# An antibody Fv against an archaeal MoaD/ThiS family protein

A lone histidine, flanked by a proline and a pair of serines, marked the loop at the center of this site. The target was an archaeal MoaD/ThiS family protein, and the binder was an antibody Fv. All structures and binding outcomes here were computed, not measured.

Target sequence: MRVEVVYENESLIFESEVPTTISTILNELDIPSSTVLAVYNDTIVPHSSTISEDIKIELIVVSSGG

Starting Fv: VH: QVQLVESGAEVKKPGSSVKVSCKASGGISGYYMISWVRQAPGQGPEWMGGIILRLDTTKYAPKFQGRVTITADDFAGTVYMELSSLRSEDTAMYYCAKEEYFGNALAMGVWGKGTTVTVSS VL: QSVLTQPPSVSAAPGQKVTISCSGSSSSPIFSSDSWYQQLPGTAPKLLIYDENQRPSGIPDRFSGSKSGTSATLGITGLQTGDEADYYCGTTKFPPKYTTVFGGGTKLTVL

Co-folded model of the target and the binder:
Amino acid sequence: MRVEVVYENESLIFESEVPTTISTILNELDIPSSTVLAVYNDTIVPHSSTISEDIKIELIVVSSGG
Amino acid sequence: QVQLVESGAEVKKPGSSVKVSCKASGGISGYYMISWVRQAPGQGPEWMGGIILRLDTTKYAPKFQGRVTITADDFAGTVYMELSSLRSEDTAMYYCAKEEYFGNALAMGVWGKGTTVTVSS
Amino acid sequence: QSVLTQPPSVSAAPGQKVTISCSGSSSSPIFSSDSWYQQLPGTAPKLLIYDENQRPSGIPDRFSGSKSGTSATLGITGLQTGDEADYYCGTTKFPPKYTTVFGGGTKLTVL
């Protein structure tokens, strides 16, 4: 599958032949997972969500909690 | 620490409407949902819907679609739920609840104390 | 529409173990999160388990959660009289629509 990741107005592409979590995608893209929220279809989705089809997700940059 | 406070108990007649408010001490301007959940006596909770103000998104449970309207006043830090065409089956405790972000997951981690809506003729 | 089925009641003696089942939870292509709530008499529900098996801060490790297929299980060990409550499973899923569904509840009696 092919995942488009919109991060700070840039489009990043992740590709995998197997279902992959958002957490793994962020790690492969060198994006610290503690710094972002993932949005799909106007809904916050957890980083533990598994992606198995072509989708677009948007990342919202947030400050990490203390 | 967020606290949620619902408006006071209400007694209504069948066919009327009720509007319940939920004030959040930390405001409502976030990326997390504030939901309305009701619980009839002796029954499990029922999710009615919720709002994510920062995404301009409102979601409704299919059972309540068309009868429930959820709105917000960001300045007042308050979410509202209006339920129309009331029936005796709508007699319940009504809660507002906030999603908490627990690392990689969301769950309803903060609940108000609830408010009673009684529908009787 | 999802229907979550729980046994109406369970009971066990202090110090024993009990499990509470919740069946009918289906998965979603993107997001599916299972949770458990404790409701003490006269109080609002309290989050006990999130994301199948995670405990919020302040929940002791004698509470555990698991899921196999469409069936979720809450485990409580070292039962105390203060555990006497109603317990509800919940499932939040998306897509196609964001929905949250709760079970009908299980009344735990500690004898």
């Amino acid at each position: 599958m092919r995942v488009e990741v919109v991060y700070e107005n840039e489009s990043l592409i992740f590709e995998s032949e197997v279902p992959t979590t958002i957490s793994t995608i962020l790690n492969e893209l060198d994006i610290p997972s503690s710094t972002v929220l993932a949005v799909y279809n106007d809904t916050i989705v957890p980083h533990s969500s598994t992606i198995s089809e072509d989708i677009k997700i948007e990342l919202i940059v947030v400050s990490s909690g203390g | 620490q967020v606290q949620l406070v619902e408006s006071g108990a209400e007694v209504k007649k069948p066919g009327s409407s009720v509007k319940v408010s939920c004030k959040a001490s930390g405001g409502i301007s976030g990326y997390y949902m504030i939901s309305w959940v009701r619980q009839a006596p002796g029954q499990g909770p029922e999710w009615m819907g919720g709002i994510i103000l920062r995404l301009d998104t409102t979601k409704y449970a299919p059972k309540f679609q068309g009868r429930v309207t959820i709105t917000a006043d960001d300045f007042a830090g308050t979410v509202y739920m209006e339920l129309s065409s009331l029936r005796s089956e709508d007699t319940a405790m009504y809660y507002c609840a906030k999603e908490e972000y627990f690392g990689n997951a969301l769950a309803m981690g903060v609940w108000g104390k609830g408010t009673t809506v009684t529908v009787s003729s | 529409q999802s229907v979550l089925t729980q046994p109406p009641s369970v009971s066990a003696a202090p110090g024993q173990k009990v499990t509470i089942s919740c069946s009918g939870s289906s998965s979603s292509p993107i997001f599916s999160s299972d949770s458990w709530y404790q409701q003490l008499p006269g109080t609002a529900p309290k989050l006990l388990i999130y994301d199948e098996n995670q405990r919020p801060s302040g929940i002791p490790d004698r509470f555990s959660g698991s899921k196999s297929g469409t069936s979720a299980t809450l485990g409580i060990t070292g039962l105390q009289t203060g555990d006497e409550a109603d317990y509800y499973c919940g499932t939040t899923k998306f897509p196609p629509k964001y929905t949250t569904v709760f079970g009908g509840g299980t009344k735990l009696t500690v004898l």

Numbering ran sequentially along each chain, without an antibody scheme. Each step was compared with the parent, the best design up to that point.

At the start, heavy-chain Y31 lay against target L37, I44 and I60, and heavy-chain L55 and L106 also met I44. Heavy-chain T57 and N104 made hydrogen bonds to target D42 and S48, respectively. Light-chain I30, F31, F94 and Y98 covered target residues including Y40, T43 and P46.

## Step 1: heavy-chain Y101L and light-chain F31Y

Heavy-chain Y101L with light-chain F31Y tended to leave predicted binding alone. In CDR-H3, Y101 had rested on target L37, whereas the smaller leucine met P46. The CDR-L1 tyrosine kept the phenylalanine's contact with target P46. Heavy-chain N104 lost its hydrogen bond to target S48, and heavy-chain L106 left I44. The new packing may have offset those losses. The parent was retained.

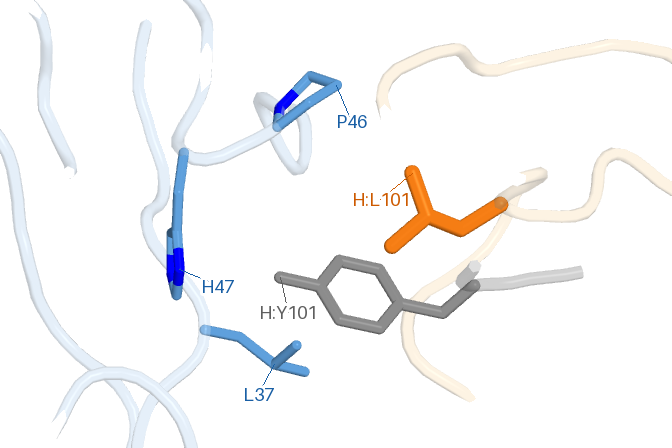
Heavy-chain Y101L near target L37, P46 and H47, with the old side chain in gray, the new one in orange and target residues in blue. In every panel, a dashed line is a polar contact in that particular model; a bond that most other predictions lack is treated as absent in the text.

## Step 2: heavy-chain L55Q and T57Y

Where heavy-chain L55Q and T57Y were made, predicted affinity fell sharply. In CDR-H2, L55 had packed against target T43 and I44, and T57 had hydrogen-bonded to the backbone of D42. The variant could not be placed reliably. A polar amide plausibly suited I44 poorly, and a bulky ring may not have fitted where threonine had. Neither substitution was kept.

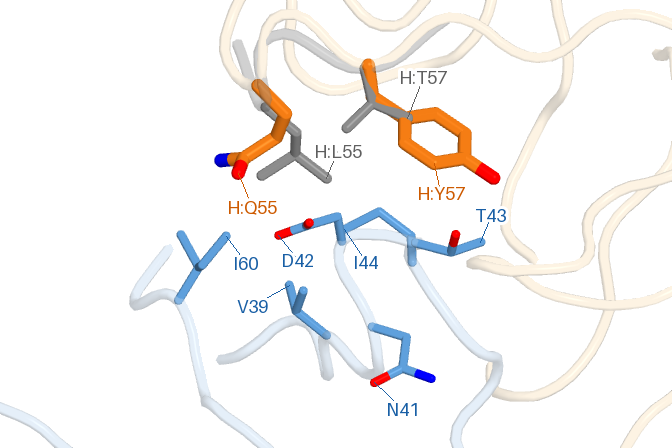
Heavy-chain L55Q and T57Y, laid onto the parent's pose, near target D42, T43 and I44.

## Step 3: heavy-chain T57H and N104T

The binding prediction for heavy-chain T57H with N104T was a loss. The parent's T57 had bonded to the target D42 backbone, while N104 in CDR-H3 had a backbone hydrogen bond to target S48. No dependable pose emerged. The larger histidine or the β-branched threonine could have disturbed these polar contacts, and the pair was dropped.

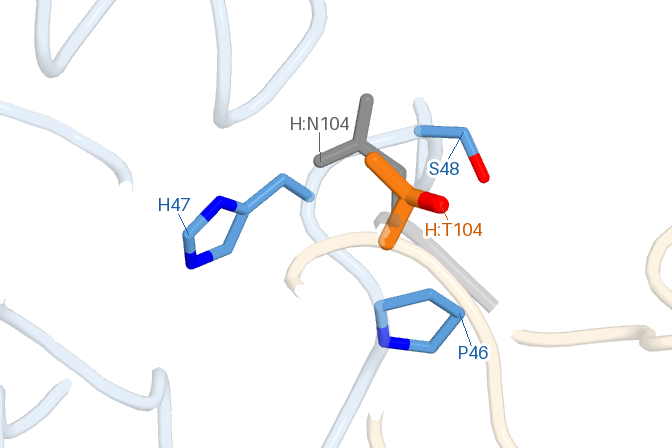
Heavy-chain N104T near target P46, H47 and S48.

## Step 4: heavy-chain I52H and light-chain D51T

In simulations of the complex, the variant with heavy-chain I52H and light-chain D51T was predicted to bind less favorably than the parent. I52 in CDR-H2 had only grazed target D42, and D51 in CDR-L2 had only brushed target S48. The variant's placement was uncertain, and such faint contacts did not explain the loss. The parent stayed.

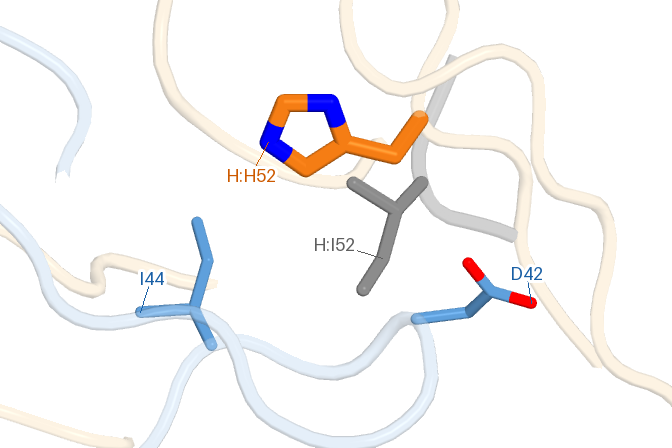
Heavy-chain I52H near target D42 and I44.

## Step 5: heavy-chain N104D

Following heavy-chain N104D, the Fv was predicted to bind about as strongly as before. The aspartate kept the backbone bond to target S48, packed against H47 and S48, and paired its main chain with theirs. The two side chains are nearly the same shape, which probably made the exchange easy to accommodate. The added contacts brought no clear benefit, so N104 remained.

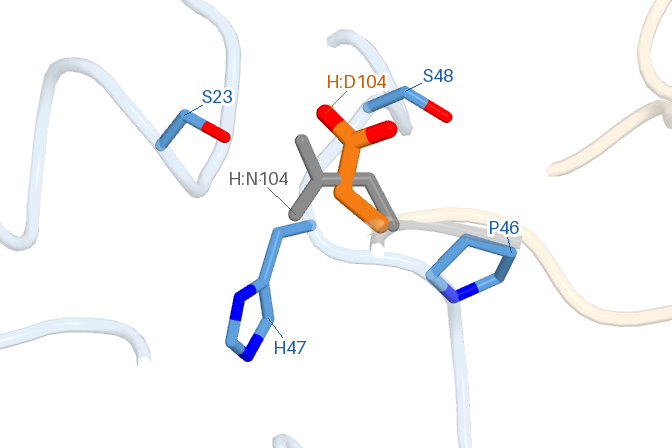
Heavy-chain N104D near target S23, P46, H47 and S48.

## Step 6: heavy-chain Y101V and light-chain F94L

The variant with heavy-chain Y101V and light-chain F94L probably bound worse, according to the prediction. Y101 had contacted target L37, and F94 in CDR-L3 had spread across target Y40, N41 and T43. No trustworthy pose was found. Trading both rings for smaller aliphatic groups may have left too little covering surface, although leucine at heavy-chain 101 had been tolerated in step 1. Both were discarded.

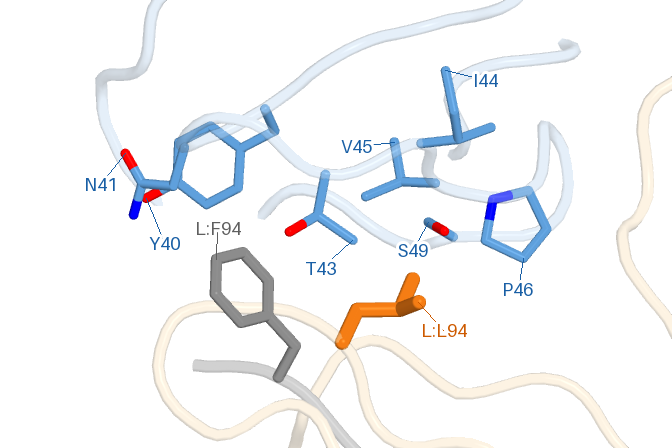
Light-chain F94L near target Y40, N41, T43 and P46.

## Step 7: light-chain F31L and P95I

Light-chain F31L with P95I tended to improve predicted binding. Position 31 moved from target P46 to T50. In CDR-L3, P95 had made no lasting contact, but the isoleucine packed against target Y40. Neighboring light-chain F94 left Y40 and picked up P46. Heavy-chain K59 also reached target T43, and heavy-chain N104 gained main-chain pairing with H47.

The light chain seemed to have shared out the surface better, with a branched hydrocarbon on the tyrosine and an aromatic ring on the proline. Neither substitution could be credited alone. This variant became the parent.

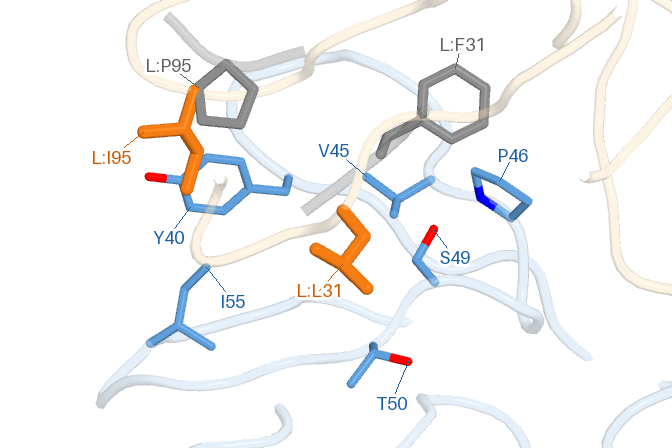
Light-chain F31L and P95I near target Y40, P46 and T50.

## Step 8: heavy-chain L55P and N104W

Where heavy-chain L55P and N104W were introduced, modelled affinity dropped steeply. L55 had covered target T43 and I44, and N104 had lain against H47 and S48, bonded main chain to main chain. The variant had no reliable placement. Proline could have distorted CDR-H2, and tryptophan may have been too large for so close an approach. The parent was unchanged.

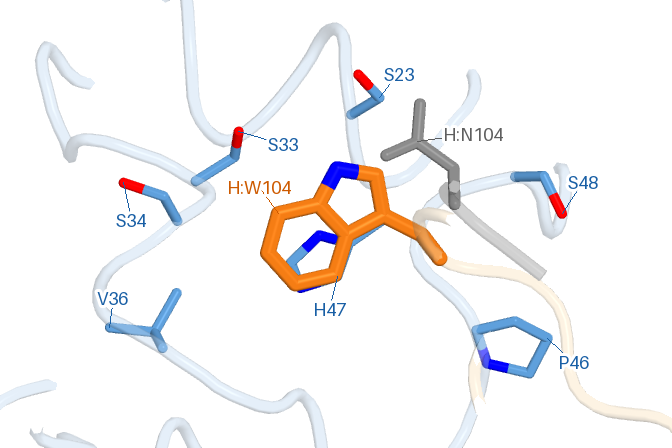
Heavy-chain N104W, laid onto the parent's pose, near target S23, H47 and S48.

## Step 9: light-chain F94Y

The computed binding call for light-chain F94Y was a gain. Both rings packed against target V45 and P46, so the contacts did not account for the difference. Tyrosine preserved the flat face that suits proline, and its hydroxyl may have been more comfortable at a partly exposed edge. As a lone substitution it earned the credit, and it was carried forward.

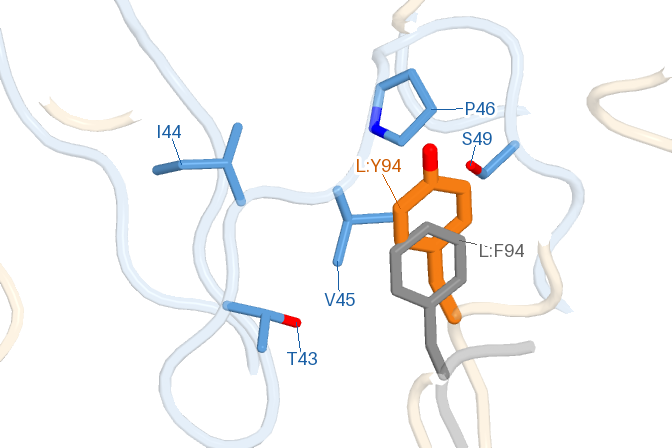
Light-chain F94Y near target V45 and P46.

## Step 10: heavy-chain I52L and N104S

In simulations, the heavy-chain I52L and N104S variant was computed to bind about as favorably as the parent. I52 had by now settled against target T43, and leucine added I44, while heavy-chain L55 reached V39. Serine gave up the asparagine's packing on target H47 and S48 but held the backbone hydrogen bonds. Those bonds evidently did not require asparagine, and the packing changes may have balanced out. The pair was not adopted.

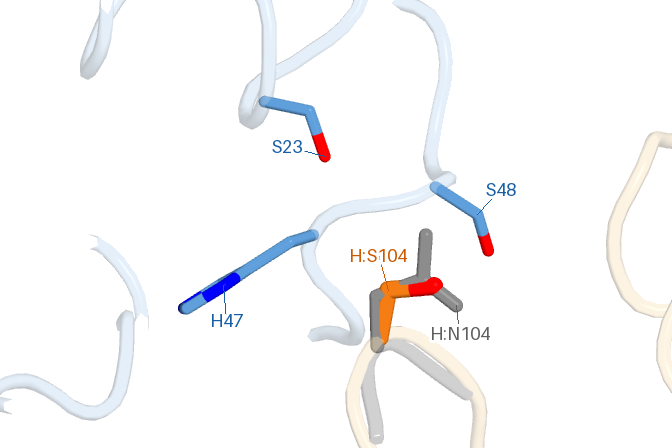
Heavy-chain N104S near target S23, H47 and S48.

## Step 11: heavy-chain Y31W and N104D

Following heavy-chain Y31W and N104D, the Fv was predicted to bind more strongly. The CDR-H1 tryptophan stayed on target L37 and I60 but lost the tyrosine's contact with I44. D104 retained the interactions with target H47 and S48 and added a hydrogen bond to S23 in the helix. Heavy-chain Y32 took up target L37, as heavy-chain Y101 shifted from L37 to H47.

A broad indole plausibly suited the hydrophobic strand residues, and a carboxylate is a good acceptor for a serine hydroxyl. N104D had been neutral in step 5, but on a different parent and without the S23 bond, so the gain could not be assigned to either substitution. Both entered the parent.

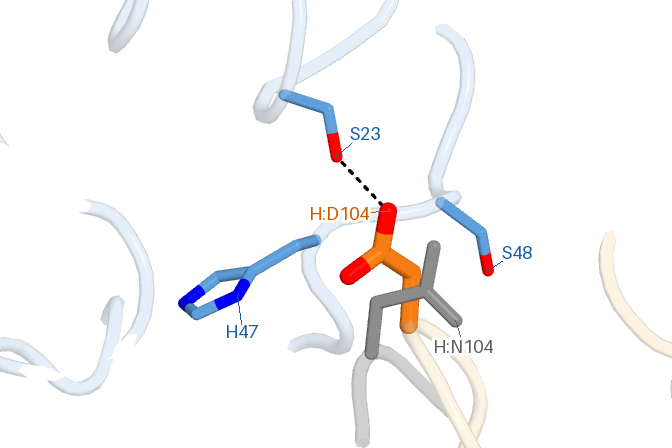
Heavy-chain N104D near target S23, H47 and S48.

## Step 12: heavy-chain D104T and light-chain Y94W

The variant with heavy-chain D104T and light-chain Y94W probably bound far worse, as modelled. Threonine kept the backbone bonds but lost the hydrogen bond to target S23 and the packing on S48. Heavy-chain Y101 also stopped packing on target H47. W94 still covered target V45 and P46 and even gained a bond to the I44 backbone. Threonine at heavy-chain 104 had now appeared in two variants predicted to be weaker, suggesting a poor fit, though the larger light-chain ring could also have contributed. Neither was kept.

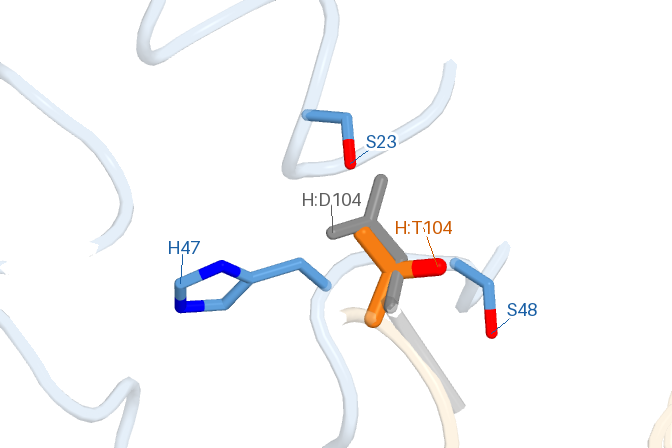
Heavy-chain D104T near target S23, H47 and S48.

## Step 13: heavy-chain D104R

Heavy-chain D104R, taken alone, tended to worsen predicted binding greatly. Arginine still bonded to target S23 and the H47–S48 backbone, but no longer packed on H47 or S48. Heavy-chain Y101 lost target P46 and its bond to the H47 backbone, returning to L37. Heavy-chain Y32 moved from L37 to target I44, and heavy-chain L106 gained V45.

The long, positive side chain apparently upset the fit of CDR-H3, though size and charge could not be separated. A hydrogen bond to S23 was not sufficient by itself. D104 stayed.

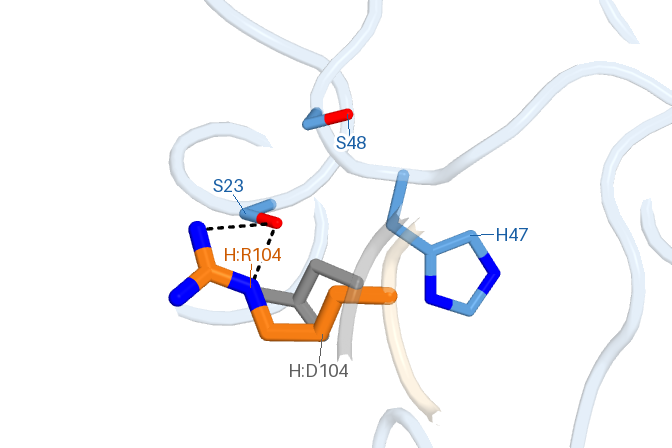
Heavy-chain D104R near target S23, H47 and S48.

## Step 14: heavy-chain G30N and A105E

Where heavy-chain G30N and A105E were combined, predicted affinity slipped. Position 30 in CDR-H1 had no persistent target contact in either form. In CDR-H3, A105 had only skimmed target P46 and S48, whereas glutamate hydrogen-bonded to S48. Heavy-chain Y101 moved from target H47 to L37, which heavy-chain Y32 lost. Heavy-chain W31 gained target I44, and light-chain I95 gained V45. The new bond may not have repaid the cost of partly burying a charge beside heavy-chain D104, or the loop may have needed its glycine. The pair was set aside.

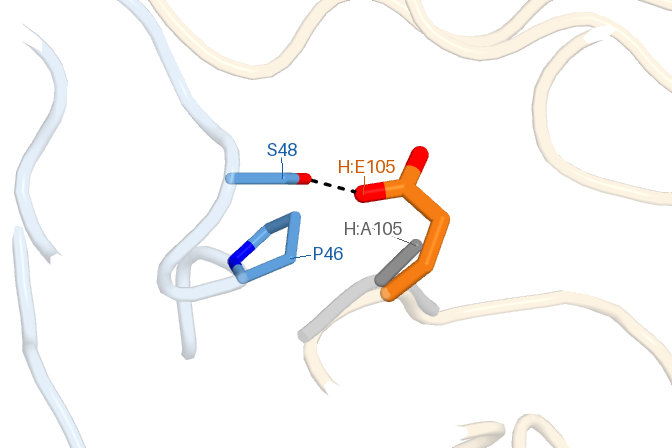
Heavy-chain A105E near target P46 and S48.

## Step 15: heavy-chain A105E and L106I

The binding prediction for heavy-chain A105E with L106I was a loss. Glutamate bonded to target S48 and packed against it. Isoleucine kept the leucine's contacts with target I44 and P46 and added V45. Farther away, heavy-chain K59 stopped packing on target T43, and light-chain P96 lost its backbone bond to N41. Local gains seemed to have come at the expense of the other end of the target loop. A105E was common to this loss and the previous one, making it a suspect, but it was never isolated. The parent was retained.

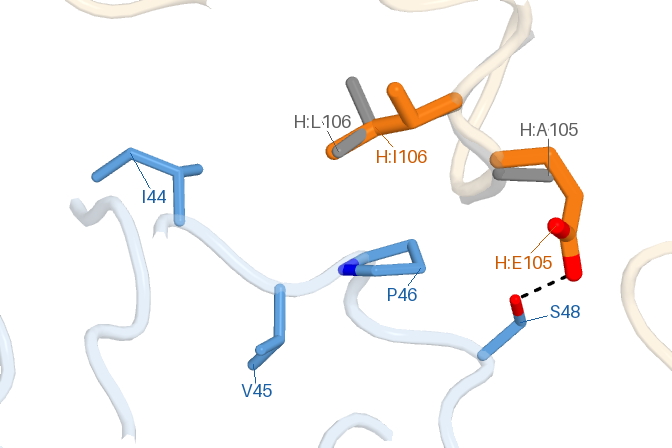
Heavy-chain A105E and L106I near target I44, V45, P46 and S48.

## Step 16: light-chain Q54K

In simulations, the light-chain Q54K variant was predicted to bind about as favorably as the parent. Neither side chain at this CDR-L2 position made sustained contact with the target, so the added charge presumably faced solvent. It was not carried forward.

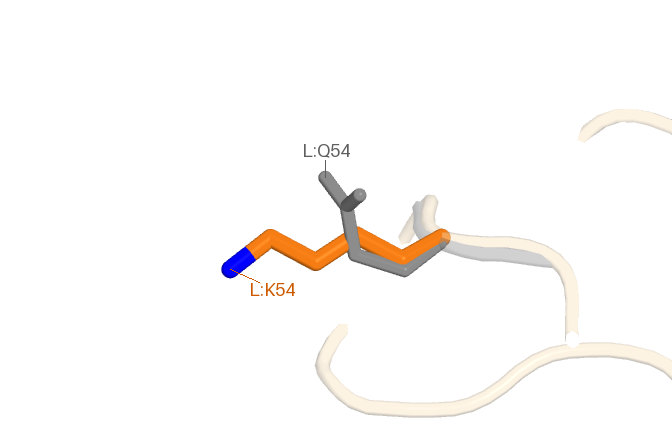
Light-chain Q54K, with no target residue close enough to be drawn.

## The resulting design

The best design came from step 11 and carried heavy-chain Y31W and N104D with light-chain F31L, F94Y and P95I. It was predicted to bind far better than the starting Fv, with moderate confidence in the modelled interface.

Final Fv: VH: QVQLVESGAEVKKPGSSVKVSCKASGGISGWYMISWVRQAPGQGPEWMGGIILRLDTTKYAPKFQGRVTITADDFAGTVYMELSSLRSEDTAMYYCAKEEYFGDALAMGVWGKGTTVTVSS VL: QSVLTQPPSVSAAPGQKVTISCSGSSSSPILSSDSWYQQLPGTAPKLLIYDENQRPSGIPDRFSGSKSGTSATLGITGLQTGDEADYYCGTTKYIPKYTTVFGGGTKLTVL

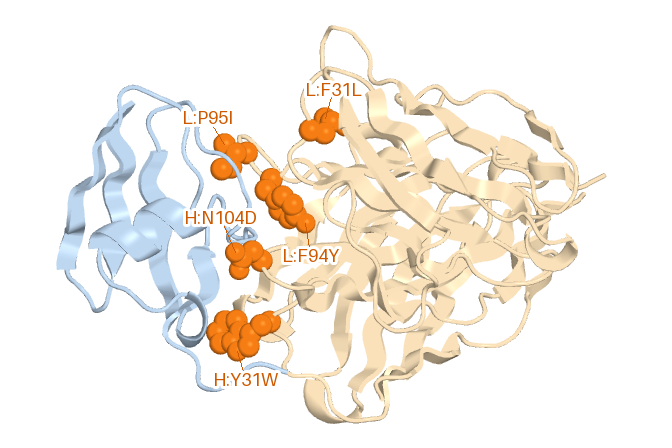
The whole final complex, with the target in pale blue, the Fv in pale orange and side chains that differ from the start as orange spheres.

## What the predictions favored at this site

The predictions favored hydrophobic cover along the target loop from Y40 to S48, with polar anchors near each end. At one end, heavy-chain 104 paired its backbone with target H47 and S48 and suited a compact polar side chain. Aspartate also reached target S23 in the best design, and asparagine and serine were tolerated in earlier backgrounds. At the other end, heavy-chain T57 bonded to the target D42 backbone, while heavy-chain K59 and light-chain P96 bonded to N41.

Aromatic side chains covered the flanks: heavy-chain W31 and Y32 on the target's L37–I60 patch, heavy-chain Y101 on P46 and H47, and light-chain Y94 on V45 and P46. That last tyrosine was the only substitution to improve predicted binding in isolation. Aliphatic side chains filled in the rest, with heavy-chain I52, L55 and L106 over target T43 and I44, and light-chain I95 on Y40.

The clearest thing to avoid was arginine at heavy-chain 104. Paired substitutions also argued, less directly, against threonine or tryptophan there, glutamine or proline at heavy-chain 55, rings at 57 and glutamate at 105. Extra hydrogen bonds did not ensure better predicted binding, and the favored design kept both ends of the target loop engaged.